# A nanobody against a DUF3194 domain-containing protein

Target, from unclassified Methanomassiliicoccales (possibly one domain of the protein): MTEDSKKLAGAGSTGVELHLEKARVPSEIFKEALDRFIMSWAKDLEGRGALIGHVKMIAEVDLGYYKLSVVDVGLGVEKDDGLEDGNVTKGRVRIMAAVLNLDDEEVERSLEKALEGLSRDVHFHKAGHQCAHGH

Starting nanobody: QVQLVESGGGLVQAGGSLRLSCAASGSIQSIIFAGWYRQAPGKQRELVAAIIGKANTAYADSVKGRFTISRDNAKNTVYLQMNSLKPGDTAVYYCNLYVLTDSYLVAYWGQGTQVTVSS

Modelled complex:
């Protein structure tokens, strides 16, 4: 089997902001859903040929914050957990990634696929429907 | 606010070496990608060397073994060591950084530095 050296392509990136309103999600369920999402997305990016720079997810909700990062799938998810126990009812989640060897469109498609799984766990709205003042 | 200043370009004979520097000024938190692009007259800009994540490096086939990208996080500076230069390496070289914060992901570009390799 002959494998060419991986060709160098430019960096690709994406970002999205999701909103949560009128929810009632136990904090442990909320964290588990985000944990599964970020790893699943990082693995999908890697499976598409990406070299991951950073996959980052920041939840800022009524119980505090929960921040996740993946810099290498093999190293797992790095977490900064500032959530109190209770039910998450509102807030926002920002999701960002930058990689090498995928362009912006490919990274965005990967994100869209991964978001389908997240939406089954927790119901979010994209900021494009609710972010009117950042044009 | 980040500004990039490239330096180290110039005129060099084939077979020679140059070291490009890209110094970032201002508030910089986390560089998650650093790349050197080049553009020759009449050609599309191409990525020649990159650092992504903590330590992953990648190079265009045309420069492998001759160019080395590195960074010094304490100085907020990215370098491109260019050895065994060829006339085909003549181009304007641009530094590109992606910076990730808690709030946003932003790309910054240098203004470019000319490298000219004579026969």
């Amino acid at each position: 089997m002959t494998e060419d050296s991986k060709k160098l392509a430019g960096a690709g990136s994406t970002g999205v902001e999701l909103h949560l309103e009128k929810a009632r999600v136990p904090s442990e369920i909320f964290k588990e859903a985000l944990d599964r999402f970020i790893m699943s997305w990082a693995k999908d990016l890697e499976g598409r040929g990406a070299l991951i720079g950073h996959v980052k997810m920041i939840a800022e909700v009524d119980l505090g914050y929960y921040k996740l990062s993946v810099v290498d799938v093999g190293l797992g998810v790095e977490k900064d957990d500032g959530l109190e126990d209770g039910n998450v009812t509102k807030g926002r989640v920002r999701i960002m990634a930058a990689v090498l060897n995928l362009d912006d469109e490919e990274v965005e498609r990967s994100l869209e696929k991964a978001l389908e799984g997240l939406s089954r766990d927790v119901h979010f709205h994209k900021a494009g429907h609710q972010c009117a003042h950042g044009h | 606010q980040v500004q990039l200043v490239e330096s180290g370009g110039g005129l060099v004979q084939a077979g020679g070496s140059l070291r490009l520097s890209c110094a970032a000024s201002g508030s910089i938190q986390s560089i998650i990608f650093a790349g050197w692009y080049r553009q020759a007259p009449g050609k599309q800009r191409e990525l020649v060397a990159a650092i992504i994540g903590k330590a992953n490096t990648a190079y265009a086939d045309s420069v492998k073994g001759r160019f080395t990208i590195s960074r010094d996080n304490a100085k907020n500076t990215v370098y491109l060591q260019m050895n065994s230069l060829k006339p085909g390496d003549t181009a304007v070289y641009y530094c590109n950084l992606y910076v990730l914060t808690d709030s946003y992901l932003v790309a910054y570009w240098g203004q470019g530095t000319q490298v000219t390799v004579s026969s």

The site lay mostly on the target's strands. It ran from a largely nonpolar patch (A11, I52, M96, A98, V99, L100) to a basic one (K56, K67, R94). All structures and binding effects here are model predictions, and experiments might show otherwise.

Each mutant was made from the best design so far, called the baseline. Both chains are numbered sequentially, with no antibody scheme, and residues belong to the binder unless assigned to the target.

## CDR1 and CDR2 at the nonpolar patch

The first mutant was F33W+I52T+A58S+D102G. F33 had touched target A11 and L100, I52 target I52, G53, V99 and L100, and A58 target L8. D102 had formed salt bridges with target K56 and K67. I'd call the combination a loser for predicted binding. No reliable pose emerged. Losing the salt bridges may have mattered, but the swaps could not be separated.

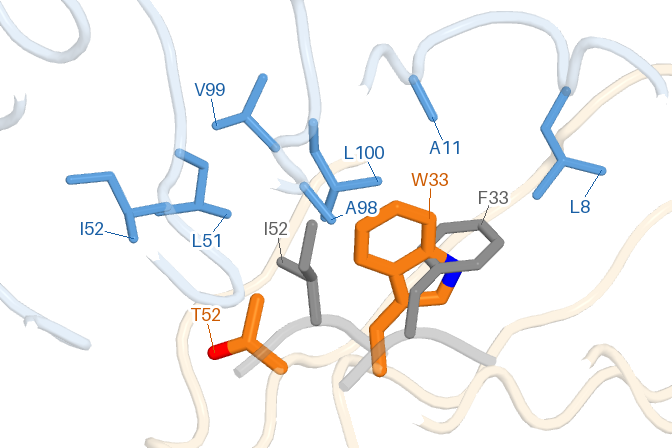
F33W and I52T near target A11, I52, V99 and L100, with old side chains gray, new ones orange and target residues blue. In every panel, a dashed line is a polar contact in that particular model; the text follows the consensus of the predictions, so the two can differ.

I52H changed only the CDR2 isoleucine that lay against target I52, G53, V99 and L100. The verdict was reduced predicted binding. The nanobody docked differently, with histidine touching target L51 and hydrogen bonding to the backbone of target I52. A polar ring probably fitted this nonpolar spot less well.

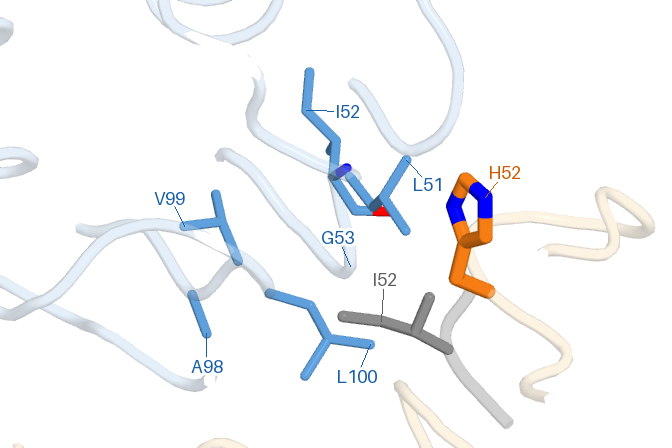
I52H with target L51, I52, G53, V99 and L100.

## CDR3 and its neighbors on the strands

Y98N replaced a tyrosine resting on target A11, S13 and A98. Modeling suggested that the binder lost much of its affinity, and the complex could not be placed with confidence. Small target side chains leave a shallow surface that a ring can cover, and asparagine was likely too short and polar to do so.

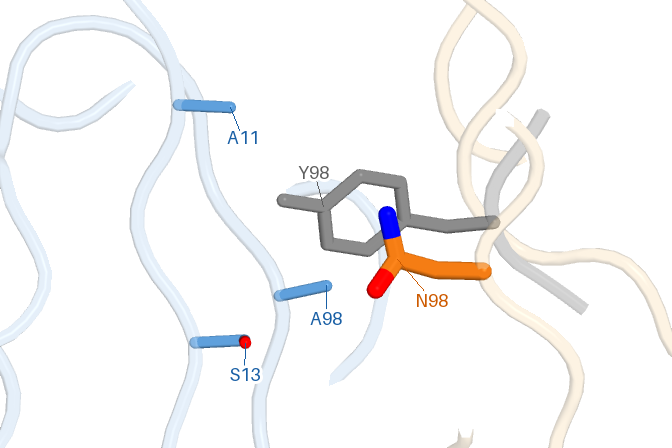
Y98N with target A11, S13 and A98.

G53K+Y59M+Y98N+L105V paired that swap with others. G53 had grazed target G53, Y59 had grazed target L8, and L105 had rested on target M96 and A98. This mutant was predicted to associate far less readily than the baseline, and its pose was uncertain. Y98N alone could account for that, so little was learned about the rest.

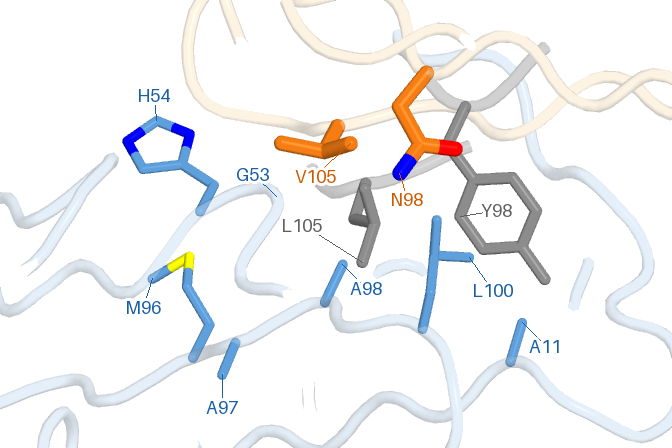
L105V and Y98N near target A11, H54, M96 and A98.

F33V+I52W+L105N altered the side chains covering target A11 and L100, the surface around target I52 and V99, and target M96 and A98, respectively. I'd call it a heavy loser for modeled binding. There was no dependable structure. Shrinking one hydrophobic residue, enlarging another and making a third polar could each have spoiled the fit.

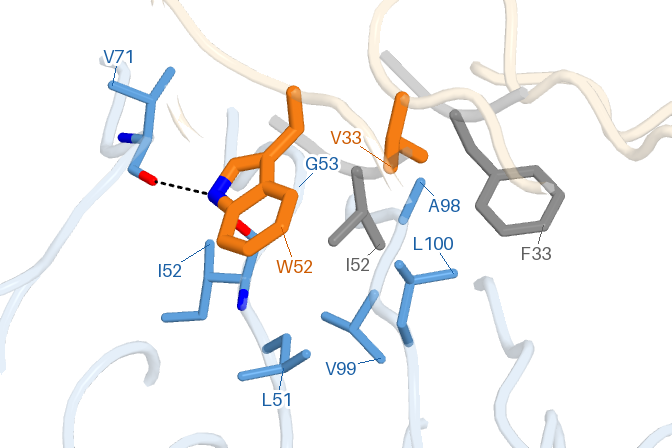
I52W and F33V near target I52, G53, V99 and L100.

## Position 33 beside target A11 and L100

F33Y added a hydroxyl to the ring touching target A11 and L100. The verdict was improved predicted binding, and this became the baseline. Tyrosine kept the same partners, so the contacts did not explain the gain.

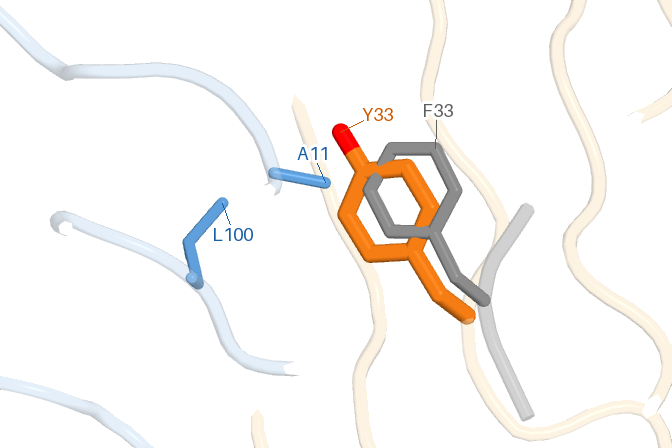
F33Y with target A11 and L100.

## CDR3 between the basic and nonpolar patches

S103D replaced a serine that only brushed target R94 in this baseline. Modeling suggested a large loss of affinity. Aspartate touched target I58 but formed no salt bridge. I32 and A107 picked up contacts, while Y98 lost target A98 and binder L100 lost target H54 and M96. In this setting the charge apparently disturbed the loop's packing without finding a partner.

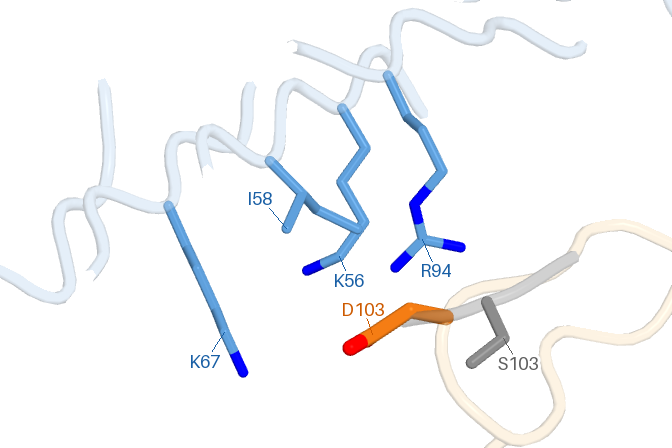
S103D with target K56, I58, K67 and R94.

Y33W+A58S+S103D changed the ring on target A11 and L100, the alanine on target L8 and the serine near target R94. It was predicted to associate much less readily than the baseline. No convincing pose was found, and S103D may have been enough to cause the drop.

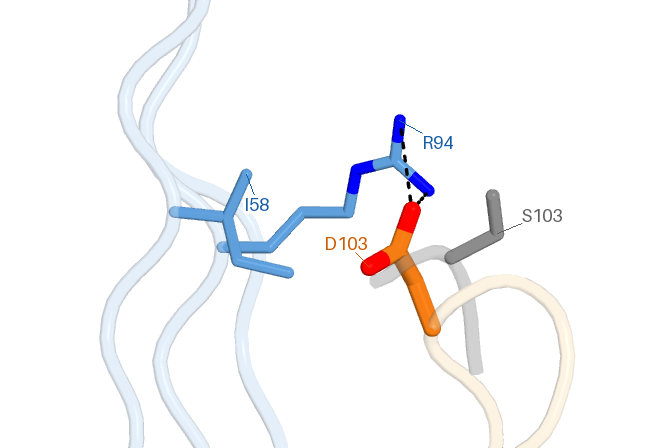
S103D, one of this mutant's swaps, with target I58 and R94.

L105F enlarged a leucine that now sat on target A98 and A132. I'd call it a loser for computed binding. The ring reached target H54, M96, A97 and A98, and Y98 gained a hydrogen bond to target H133. However, Y98 left target A98, and binder L100 left target H54 and K56. The ring seemed to win its contacts at its neighbors' expense.

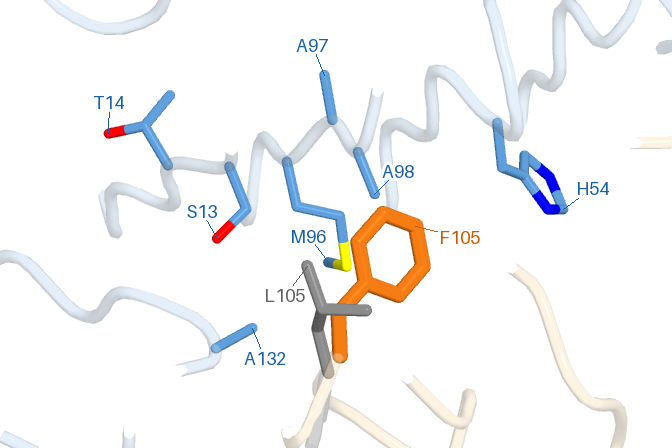
L105F with target H54, M96, A97, A98 and A132.

G53S+T101R+S103D changed residues with only glancing contacts: G53 with target I52 and G53, T101 with target K56 and M96, and S103 with target R94. The verdict was sharply reduced predicted binding, with no trustworthy pose. Arginine may have been repelled by the basic patch, though S103D had already done badly alone.

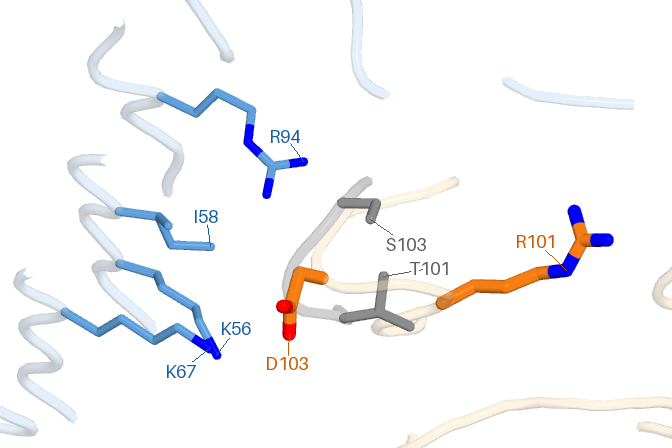
S103D and T101R near target K56, I58, K67 and R94.

L100V shortened the CDR3 leucine lying on target H54, K56 and M96. Modeling suggested that affinity fell steeply, and the binding mode was unresolved. Valine probably lacked the reach for these side chains, and its branching near the backbone may also have reshaped the loop.

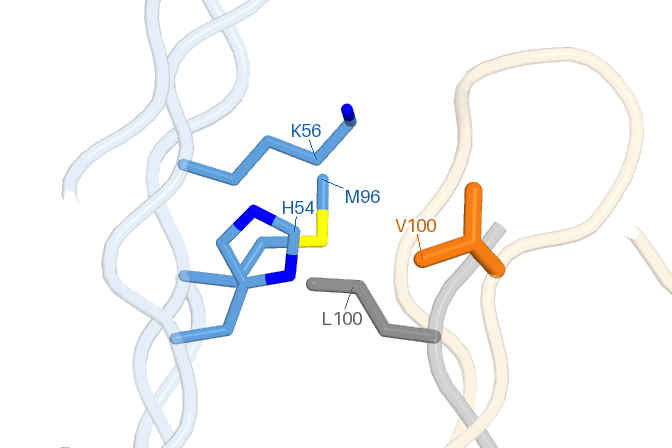
L100V with target H54, K56 and M96.

## The loops across the whole site

I32L+Y59F+L105F made conservative changes to I32 on target H54, Y59 at the edge of target L8, and L105 on target A98 and A132. The mutant was predicted to associate far less readily than the baseline and had no credible pose. The drop exceeded that of L105F alone, suggesting a further cost from one or both of the other swaps.

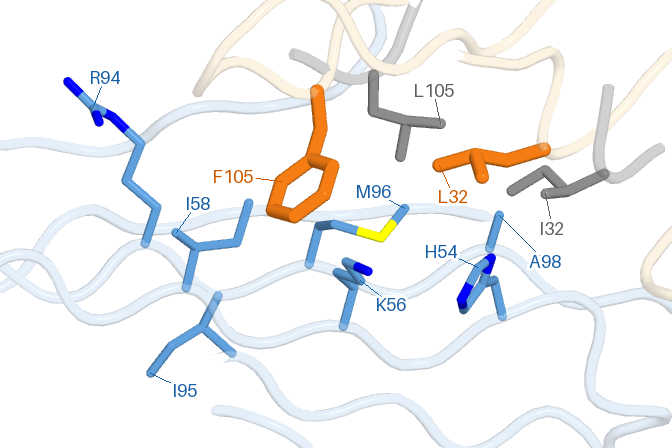
L105F and I32L near target H54, K56, M96 and A98.

In I52T+S103D+L105F, the old isoleucine had covered target L51, I52, G53, V99 and L100, the serine had skimmed target R94, and the leucine had touched target A98 and A132. I'd call it a big winner for predicted binding, and it became the baseline.

The pose shifted, and T52 kept only target L100. D103 touched target I58, formed a salt bridge with target K67 and made a backbone hydrogen bond to target R94. F105 spread over target H54, K56, M96, A97, A98 and A132. Since S103D and L105F had each lost alone, the swaps evidently depended on one another. Perhaps the smaller threonine let the nanobody settle where both the charge and the ring fitted.

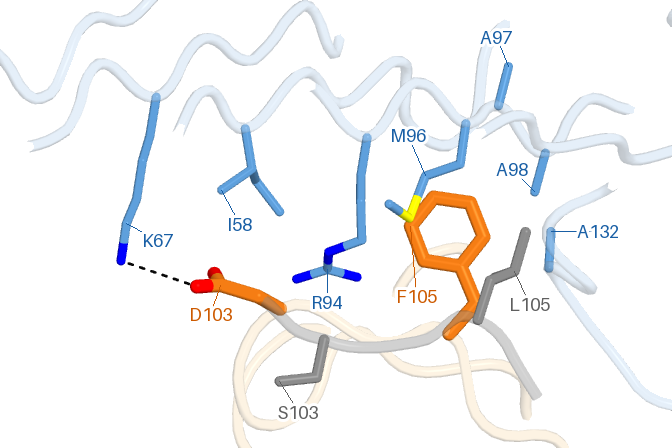
L105F and S103D near target I58, K67, R94, M96 and A98.

Y33W+A55G+N56G+A58S came next. Y33 had touched target A11 and L100, N56 target L51, and A58 target L100, while A55 had no steady partner. The verdict was improved predicted binding, and all these swaps entered the baseline.

W33 extended the ring's coverage to target A98 and V99, and S58 added a hydrogen bond to target N101. The glycines had little or no contact. Y98 gained a hydrogen bond to target H133 and binder L100 regained target H54, though T52 left target L100. No single swap could be credited. W33 and S58 had both appeared in losing mutants, so any benefit may have depended on the shifted pose.

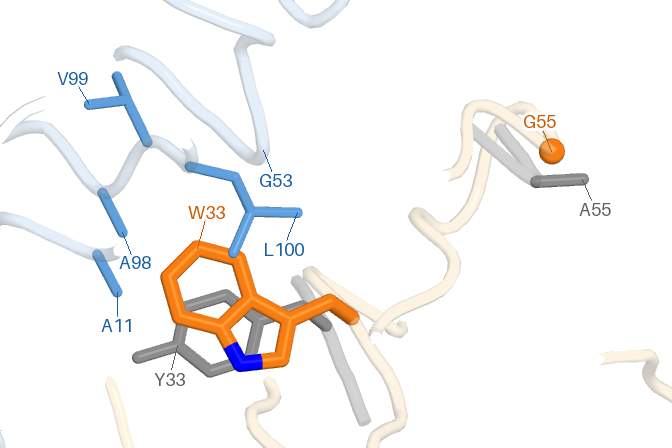
Y33W and A55G, shown with target A11, A98, V99 and L100.

D103G removed the side chain that touched target I58 and paired with target K67, at a position whose backbone bonded to target R94. This mutant was predicted to associate less readily than the baseline. Glycine only brushed target R94 and M96. Despite some new contacts nearby, Y104 lost target R94 and F105 lost target H54 and K56. In this pose, aspartate probably both supplied a charge pair and steadied the loop.

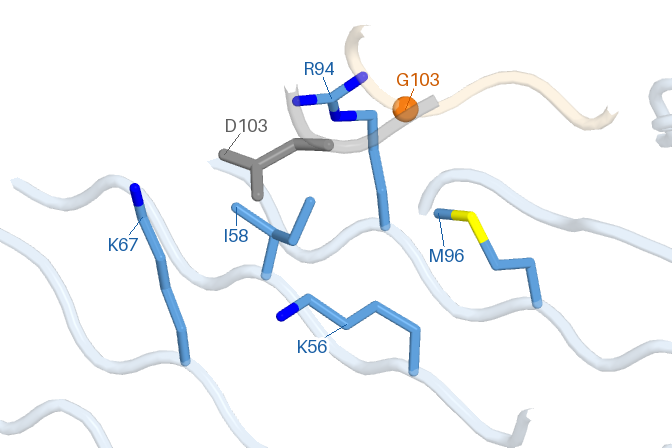
D103G with target K56, I58, K67, R94 and M96.

## The whole interface

The best design was F33W+I52T+A55G+N56G+A58S+S103D+L105F. It had a confidently modeled interface and was predicted to bind far better than the start.

Final nanobody: QVQLVESGGGLVQAGGSLRLSCAASGSIQSIIWAGWYRQAPGKQRELVAAITGKGGTSYADSVKGRFTISRDNAKNTVYLQMNSLKPGDTAVYYCNLYVLTDDYFVAYWGQGTQVTVSS

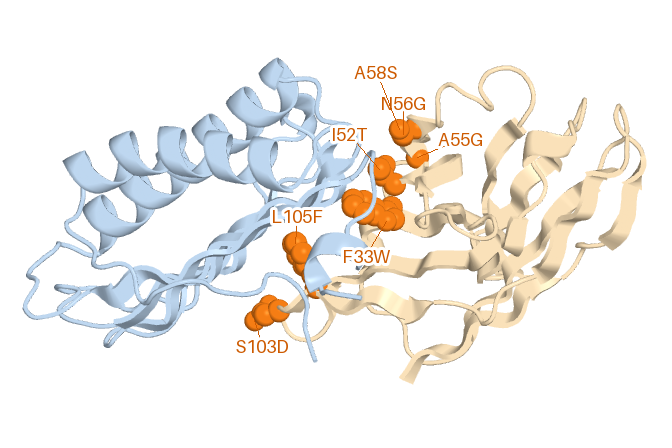
The final complex, with the target pale blue, the binder pale orange and side chains that differ from the start as orange spheres.

The predictions favored broad hydrophobic coverage of the target's strands: an aromatic at 33 over target A11 and L100, tyrosine at 98 over target A98, and leucine at 100 against target H54 and K56. They favored phenylalanine at 105 over target M96 to A98 and aspartate at 103 beside target K67, but only when the two came together with threonine at 52. Serine at 58 suited target N101 in that pose, although it was never tested alone.

The models argued against asparagine at 98, valine at 100, histidine at 52, and trading a paired D103 for glycine. They also argued against adding D103 or F105 singly to the earlier pose, where each displaced neighboring contacts.